# Antibody Fv variants against an iron-only hydrogenase system regulator

The target is the iron-only hydrogenase system regulator from Eubacteriales.

Target sequence: MENSVGGVVIVVENREKLAPRVNAILTEYGDLIVGRVGLPYREKNKYVITIVVDGDPDQVGAMVAKLEALGEIQVKVALSGMCNN

Starting Fv, with heavy and light chains each numbered sequentially: VH: EVQLVQSGAEVKKPGASVKVSCKASGYSSNIRFPHWVRQAPGQGLEWIGGINRVYDLTKYRQKFQGRVTMTADTSTSTVYMELSSLRSEDTAVYYCARAYPQGGDSEGRHLLYVWGQGTLVTVSS VL: DVQVTQSPSSLSASVGDRVTITCRSSQSLVDSEGYNLLSWYLHKPGKAPQLLIYESSLRASGVPDRFSGSGSGTDFTLTISSLQPEDFATYYCMQPGYGPYTFGQGTKVEIK

Here is the predicted structure of the unmutated complex.
Amino acid sequence: MENSVGGVVIVVENREKLAPRVNAILTEYGDLIVGRVGLPYREKNKYVITIVVDGDPDQVGAMVAKLEALGEIQVKVALSGMCNN
Amino acid sequence: EVQLVQSGAEVKKPGASVKVSCKASGYSSNIRFPHWVRQAPGQGLEWIGGINRVYDLTKYRQKFQGRVTMTADTSTSTVYMELSSLRSEDTAVYYCARAYPQGGDSEGRHLLYVWGQGTLVTVSS
Amino acid sequence: DVQVTQSPSSLSASVGDRVTITCRSSQSLVDSEGYNLLSWYLHKPGKAPQLLIYESSLRASGVPDRFSGSGSGTDFTLTISSLQPEDFATYYCMQPGYGPYTFGQGTKVEIK
């Protein structure tokens, strides 16, 4: 399985409620994450986390699925090779 | 089931050097953010330094600057710490740790999550 | 450098007791996201240190519910709600600074 490099953007609606759960998922998949930036965008009442990942795309997909299952979270993924067609 | 397995205990004379290895065991072999921590007898834990392999940056606690070198070998999934000009106060158990990014800091306010079993280094005349 | 200082240095307690250990930082540990980057470790001689709590209050995988963390800014607390025989150990807080990572001096918990 070839590793993919890319980014994942996570937009969290209810930061106070969800940030601990988001952080727990990101820590569970910590081997995938090479960089992380978060922004509490108070004007829009959103919390935006951007991570750089390098790893097994199936594992990235598993992480994303867990994040999306929390509800009130939008996740966008851009991995190298995902748009080759 | 990520584990870090360190090399065995070492006995050294003052003035010598020691090189301790730390290898990822199990399914995850890429140690991107290795750190080293030691505990001298009767003392607490003391951070020595770490590597950020994403940016190819290495940081050492100032007291070790000039005596410590930390390196990584991707082909063997092994990281190393070499400490030179050993003194009796360098007698300690040396731990490697695998760090994960956390928070908003891209440069390495990381979490020391997975630890090796420790390597006893004894420096005696 | 950021220093963290634990209190007490040691304590004795019986199985079932509630134990509280404090950690005070010389500077705020709040990151750019508003999280308190303070972790707690358990360490027994001859064993690897074990992460208990990260981000002030999150339990690491496999850590029993009797361990909890709280606090913000400069003042942090580790609580063991009902001490078990396996909990005698030395506990350390740690902050991950831009300079050196620093540990508290440790708190040795002894079972009566």

Every structure and every change in binding here is a prediction, not a measurement.

## Trial 1: heavy Q102D

True or false: is heavy Q102D predicted to cost the antibody some of its binding?

True, predicted binding is lost, and the starting design remains the running best. Heavy Q102, in CDR-H3, only grazes target R36. An aspartate near an arginine might seem attractive, but the variant cannot be placed reliably on the target, and so faint an original contact does not explain the loss.

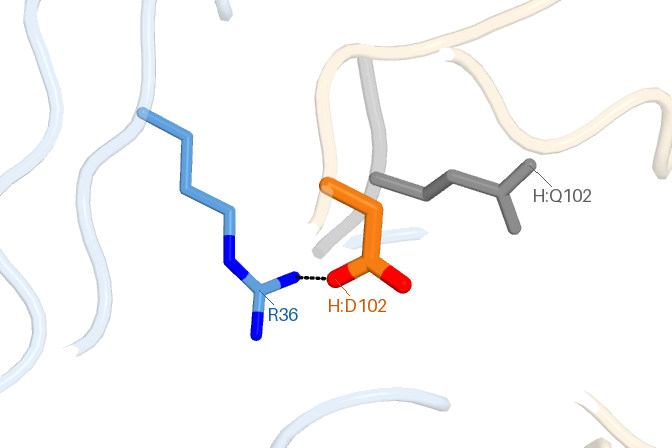
Heavy Q102D beside target R36, with the old side chain in gray, the new one in orange and the target in blue. These views use one predicted model apiece and draw its polar contacts as dashes; a bond that most other predictions lack is treated as absent in the text.

## Trial 2: light E33N

Does light E33N compromise predicted binding relative to the running best?

Yes, severely. Light E33, in CDR-L1, hydrogen-bonds to target Y47 and the backbone of target G38, lies against both, and bonds through its own backbone to target R15. The variant has no dependable pose. Asparagine is shorter and uncharged, so it probably cannot sustain this network.

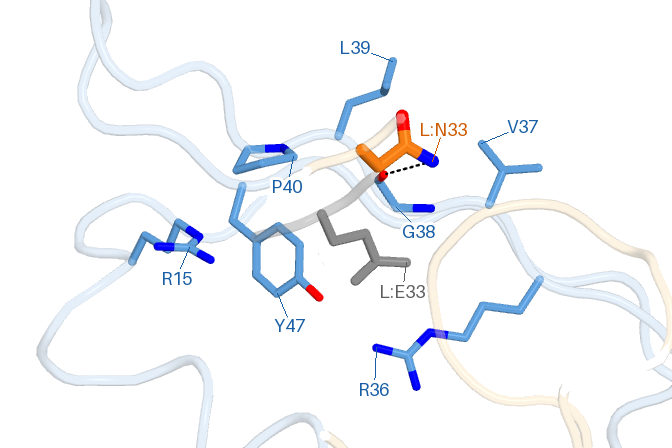
Light E33N among target R15, R36, G38 and Y47.

## Trial 3: heavy F33Y

Does heavy F33Y strengthen or weaken the modelled complex?

It weakens the modelled complex greatly. Heavy F33, in CDR-H1, rests against V34 on a target strand. Tyrosine adds only a hydroxyl, which may be too polar or too crowded there, but the variant's placement is too uncertain to tell.

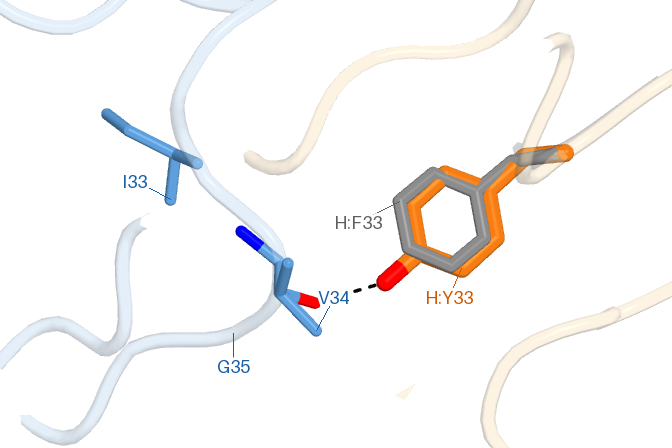
Heavy F33Y beside target I33, V34 and G35.

## Trial 4: light E33Q

What is the predicted consequence of light E33Q for binding?

Decline. Glutamine has the length that lets this CDR-L1 glutamate reach target G38 and Y47, yet no trustworthy pose emerges. The loss is smaller than with asparagine, which suggests that reach helps and that the charged carboxylate matters as well.

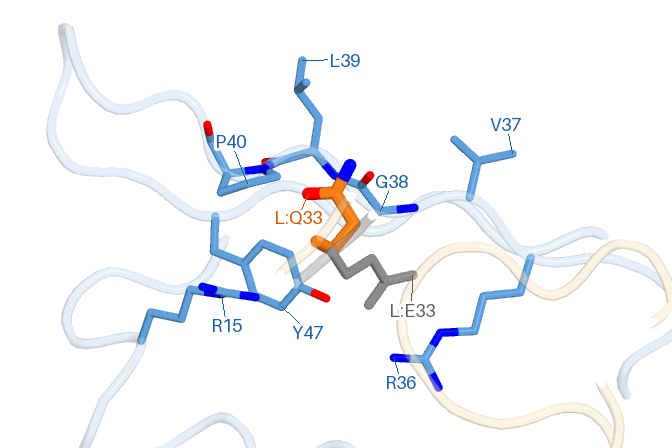
Light E33Q, laid onto the earlier design's pose, among target R15, R36, G38 and Y47.

## Trial 5: heavy Y100G

How does predicted affinity change with heavy Y100G?

Predicted affinity falls. Heavy Y100, in CDR-H3, covers the helical target residues G30 and D31 and hydrogen-bonds to the latter. Where the variant sits is unclear, but glycine has neither ring nor hydroxyl to offer, and it may also loosen the loop.

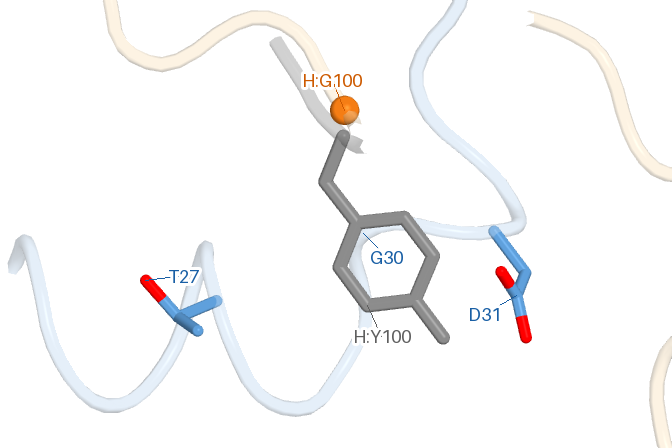
Heavy Y100G beside target T27, G30 and D31.

## Trial 6: heavy R32L + heavy D105Y

Would swapping the running best for heavy R32L + heavy D105Y improve predicted binding?

No, it would be a large setback. Heavy R32, in CDR-H1, forms a salt bridge with target D54, bonds to the backbone of target D31 and D54, and leans on target V34. Heavy D105, in CDR-H3, only brushes target R36. Leucine cannot make the arginine's polar contacts, but with simultaneous edits and no reliable structure, neither can be assigned the loss.

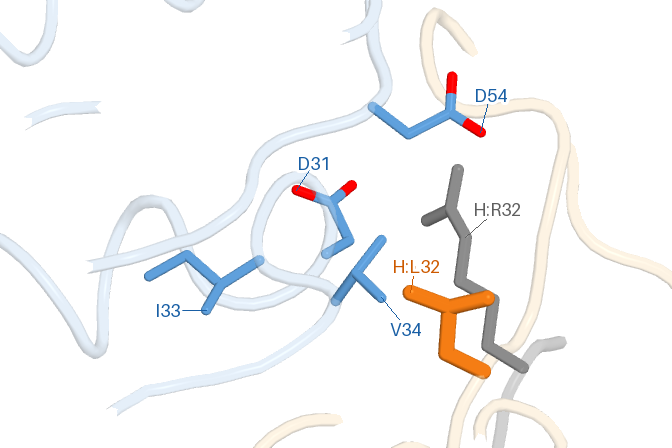
Heavy R32L beside target D31, I33, V34 and D54.

## Trial 7: light L58V

True or false: is light L58V expected to give up some binding?

True, expected binding drops. Light L58, in CDR-L2, makes a nonpolar contact with P20 in a target helix. Valine is also nonpolar, but it is shorter and may fail to reach. The variant yields no clear pose to check this against.

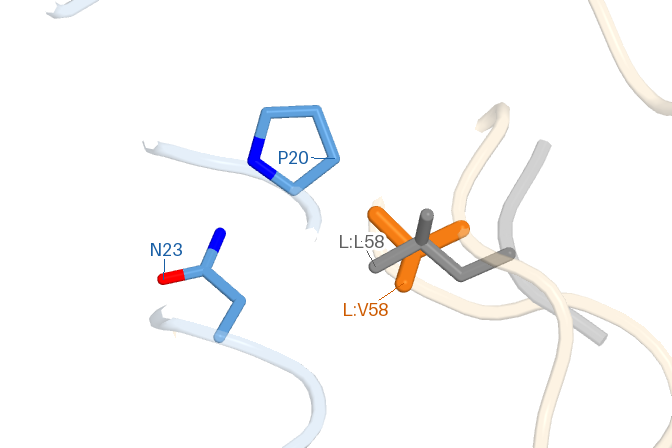
Light L58V beside target P20 and N23.

## Trial 8: heavy Y113L

Does heavy Y113L compromise computed binding?

Yes, it does. Heavy Y113, in CDR-H3, lies against target T27. Leucine may cover this helical surface less well than a broad ring, although the variant's arrangement on the target is unresolved. The starting design is still the running best.

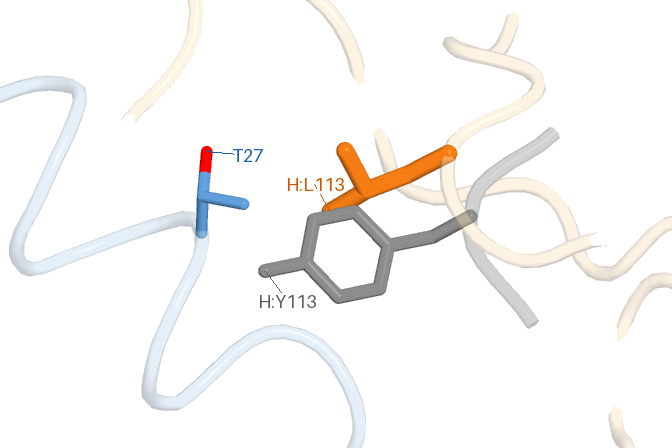
Heavy Y113L beside target T27.

## Trial 9: light Y35D + light E55H

Does light Y35D + light E55H strengthen or weaken the predicted complex?

It strengthens the predicted complex, and both edits enter the running best. In CDR-L1, light Y35 lies against target N23 and Y47, whereas the aspartate forms a salt bridge with target R15 and a hydrogen bond to target N23. In CDR-L2, light H55 still touches target N23 but lacks the glutamate's hydrogen bond.

Elsewhere, heavy S106 meets target G35, and heavy S28 loses its bond to target D31. The new charge pair plausibly helps, but neither edit is tested alone.

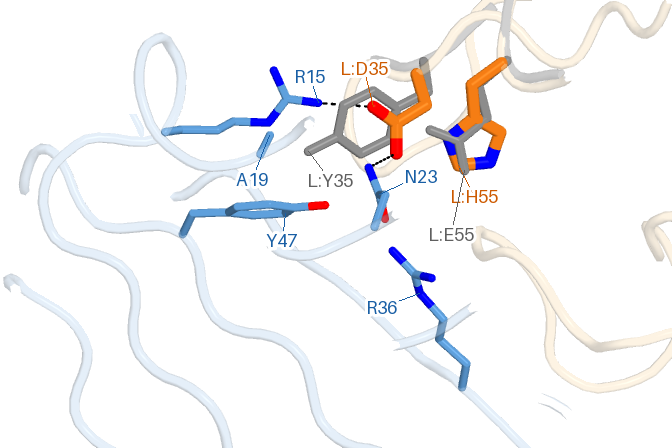
Light Y35D + light E55H among target R15, N23, R36 and Y47.

## Trial 10: light Y54F

What verdict describes the predicted effect of light Y54F on binding?

Decline. Light Y54, a framework residue, rests on target T27, and phenylalanine keeps that contact while also touching target N23. The neighbors rearrange, however: heavy Y100 shifts its hydrogen bond and packing from target D31 to T27, while heavy Y113 leaves target T27 to bond with D31. The hydroxyl may therefore help organize the surrounding rings.

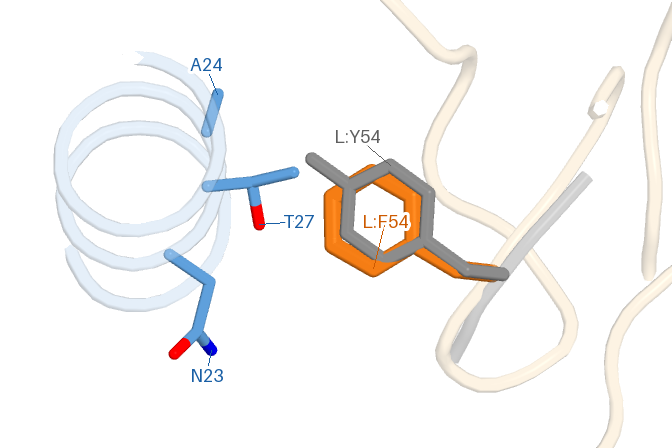
Light Y54F beside target N23, A24 and T27.

## Trial 11: heavy R98L

What happens to predicted affinity with heavy R98L?

Predicted affinity holds about steady, and the edit is not kept. Heavy R98, in CDR-H3, forms a salt bridge with target D31, while leucine makes no lasting contact. Heavy Y100 also loses its bond to target D31, and heavy F33 leaves target V34, but heavy S28 regains its bond to target D31. The salt bridge seems dispensable, perhaps because that regained bond partly compensates.

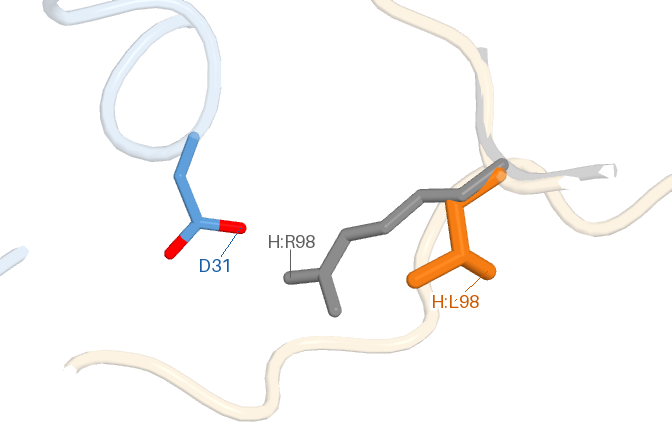
Heavy R98L beside target D31.

## Trial 12: heavy G104S

Would trading the running best for the heavy G104S variant improve predicted binding?

Yes, it is an improvement, and it becomes the running best. Heavy G104, in CDR-H3, has no stable contact with the target, while serine hydrogen-bonds to the backbone of target G38. A small hydroxyl seems well suited to this strand, adding a bond without displacing any other contact.

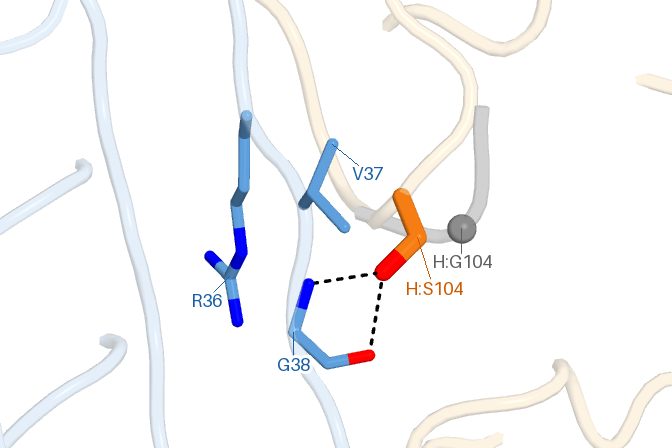
Heavy G104S beside target R36, V37 and G38.

## Trial 13: heavy P101I

True or false: would heavy P101I cost the antibody some predicted binding?

False; it gains predicted binding, and the edit is carried forward. Heavy P101, in CDR-H3, touches only target I33, whereas isoleucine lies along target I33, V34, G35 and R36. Heavy F33 loses its contact with target V34, but the wider coverage from the branched nonpolar side chain appears to outweigh that.

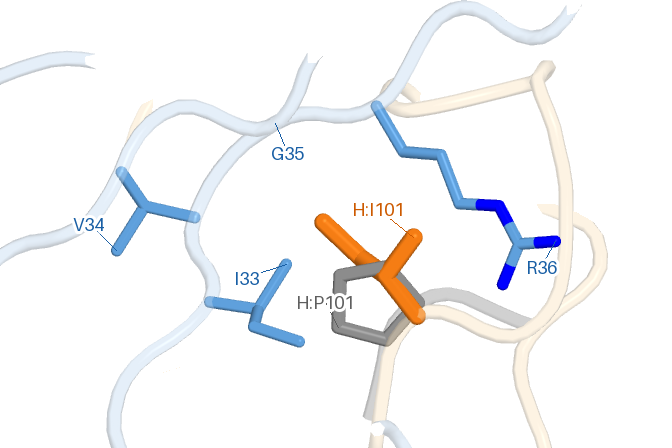
Heavy P101I beside target I33, V34, G35 and R36.

## Trial 14: heavy R98K + heavy Y100P

Does heavy R98K + heavy Y100P compromise predicted binding relative to the running best?

Yes, it compromises it. Within CDR-H3, heavy K98 preserves the salt bridge with target D31. Heavy P100 still touches target G30 but gives up the tyrosine's packing and hydrogen bond with target D31, and heavy S106 loses a bond to the backbone of target R36. The result echoes the loss of the tyrosine in trial 5, though it does not separate the two edits.

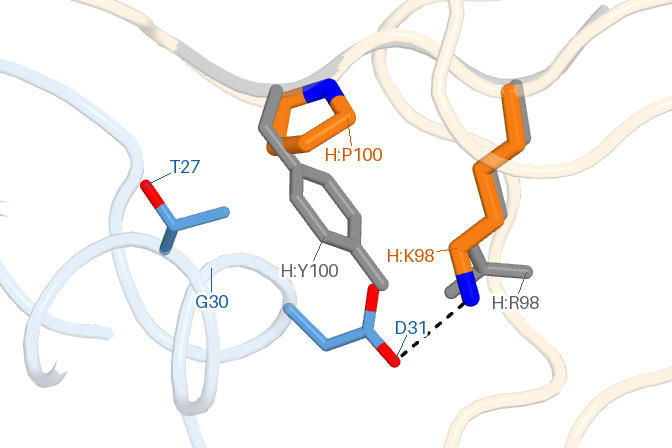
Heavy R98K + heavy Y100P beside target T27, G30 and D31.

## Trial 15: light D35R

Is light D35R expected to strengthen or weaken the complex?

It is expected to weaken it. Arginine at this CDR-L1 position still hydrogen-bonds to target N23, but it forfeits the salt bridge with target R15 and brings a positive charge close to target R36. Heavy I101 and S106 both lose contact with that arginine, and heavy Y100 loses its bond to target D31 while touching T27. Charge repulsion is a likely cause, suggesting that this patch prefers an acid.

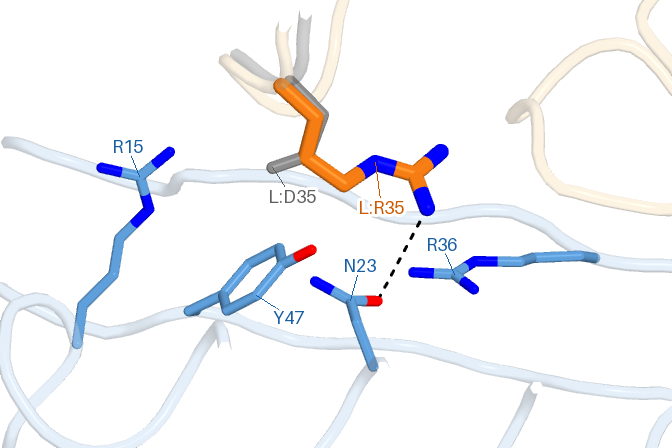
Light D35R among target R15, N23, R36 and Y47.

## Trial 16: heavy S28R

What change in predicted binding follows heavy S28R?

None, or close to it, so the running best stands. Heavy S28, in CDR-H1, only skims target D31. Arginine presses against that residue, forms a salt bridge with it and hydrogen-bonds to target Q59. These contacts alone do not explain the flat result; the cost of ordering and desolvating a long charged side chain may cancel them.

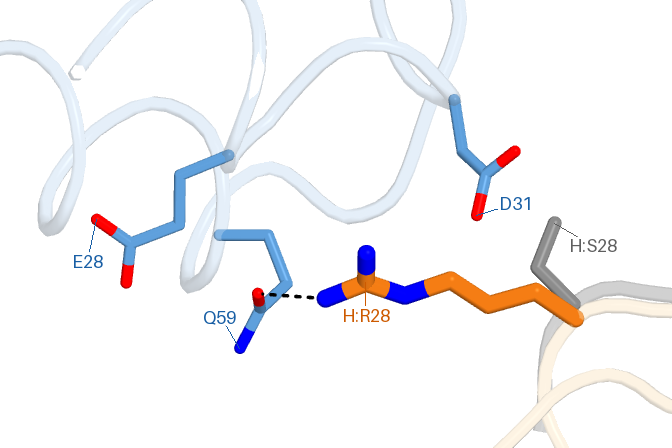
Heavy S28R beside target E28, D31 and Q59.

## Trial 17: heavy R32K

How does predicted affinity respond to heavy R32K?

Predicted affinity stays about level, and arginine is retained. Lysine at this CDR-H1 position keeps the salt bridge with target D54 and the contact with target V34, but drops the bonds to the backbone of target D31 and D54. A positive charge on a long side chain thus seems to matter more than those backbone bonds.

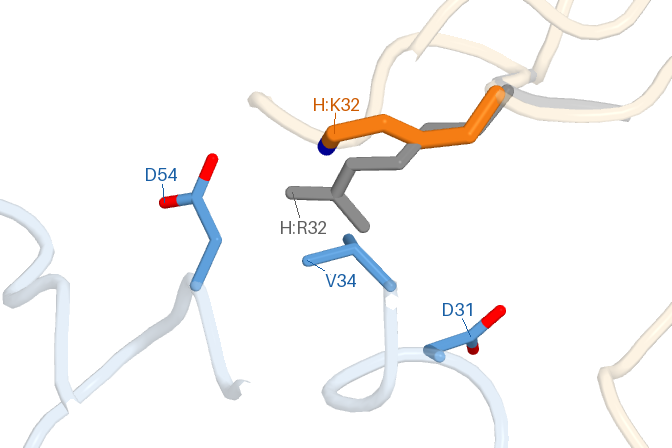
Heavy R32K beside target D31, V34 and D54.

## Trial 18: heavy L111F

Would replacing the running best with the heavy L111F variant improve predicted binding?

No, it would be a setback. Heavy L111, in CDR-H3, hardly reaches target T27. Phenylalanine settles onto it, but heavy Y113 loses its own contact there, and heavy S106 loses its bond to the backbone of target R36. Although heavy F33 returns to target V34 and light D35 pairs with target R36, the larger ring may disturb the loop more than it helps.

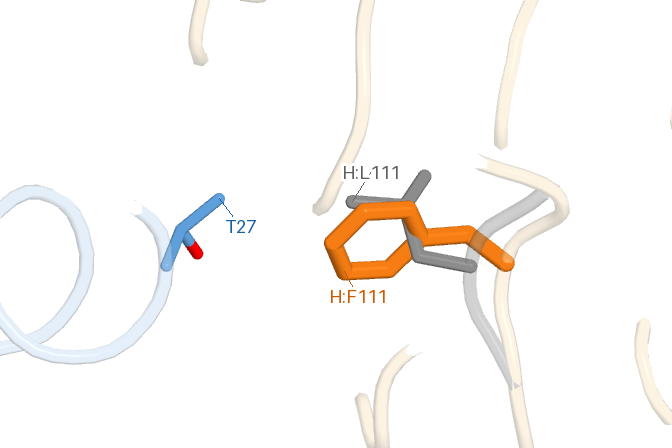
Heavy L111F beside target T27.

## Which design is best overall?

It is the design from trial 13, carrying light Y35D + light E55H + heavy G104S + heavy P101I. Its predicted binding is far better than that of the starting design, and its interface is modelled with confidence.

Final sequences: VH: EVQLVQSGAEVKKPGASVKVSCKASGYSSNIRFPHWVRQAPGQGLEWIGGINRVYDLTKYRQKFQGRVTMTADTSTSTVYMELSSLRSEDTAVYYCARAYIQGSDSEGRHLLYVWGQGTLVTVSS VL: DVQVTQSPSSLSASVGDRVTITCRSSQSLVDSEGDNLLSWYLHKPGKAPQLLIYHSSLRASGVPDRFSGSGSGTDFTLTISSLQPEDFATYYCMQPGYGPYTFGQGTKVEIK

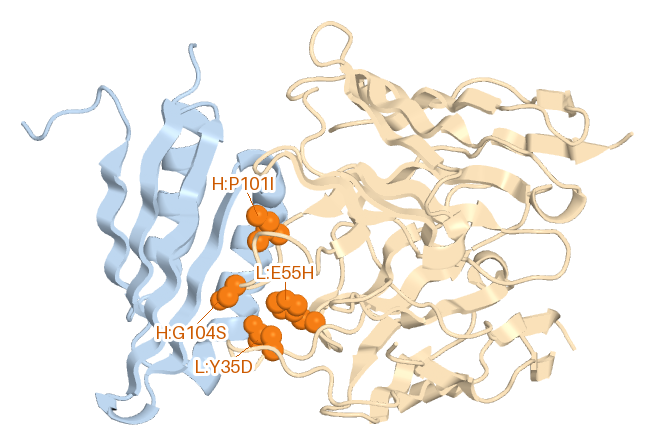
The whole final complex, with the target in pale blue, the antibody in pale orange and the side chains that differ from the start as orange spheres.

## What does this target want from a binder?

Around target R15 and R36, the predictions favor acids. Light D35 pairs with target R15 and bonds to N23. Light E33 seems to need both its length and its charge, reaching target G38 and Y47 and, in the final design, pairing with target R36. Opposite target D54, they favor a long basic side chain at heavy 32, either arginine or lysine.

Along target I33 to G38, they favor a branched nonpolar residue at heavy 101 and a small hydroxyl at heavy 104 that bonds to the target backbone, as heavy S106 also does. On the target's helical surface, they favor keeping tyrosines at heavy 100, heavy 113 and light 54, and leucine at light 58.

The predictions argue against neutral amides at light 33, positive charge at light 35, trimming the side chains that face the helical surface, tyrosine at heavy 33, aspartate at heavy 102 and phenylalanine at heavy 111. Salt bridges to target D31 make little predicted difference whether added or removed, so a new contact does not by itself make a better design.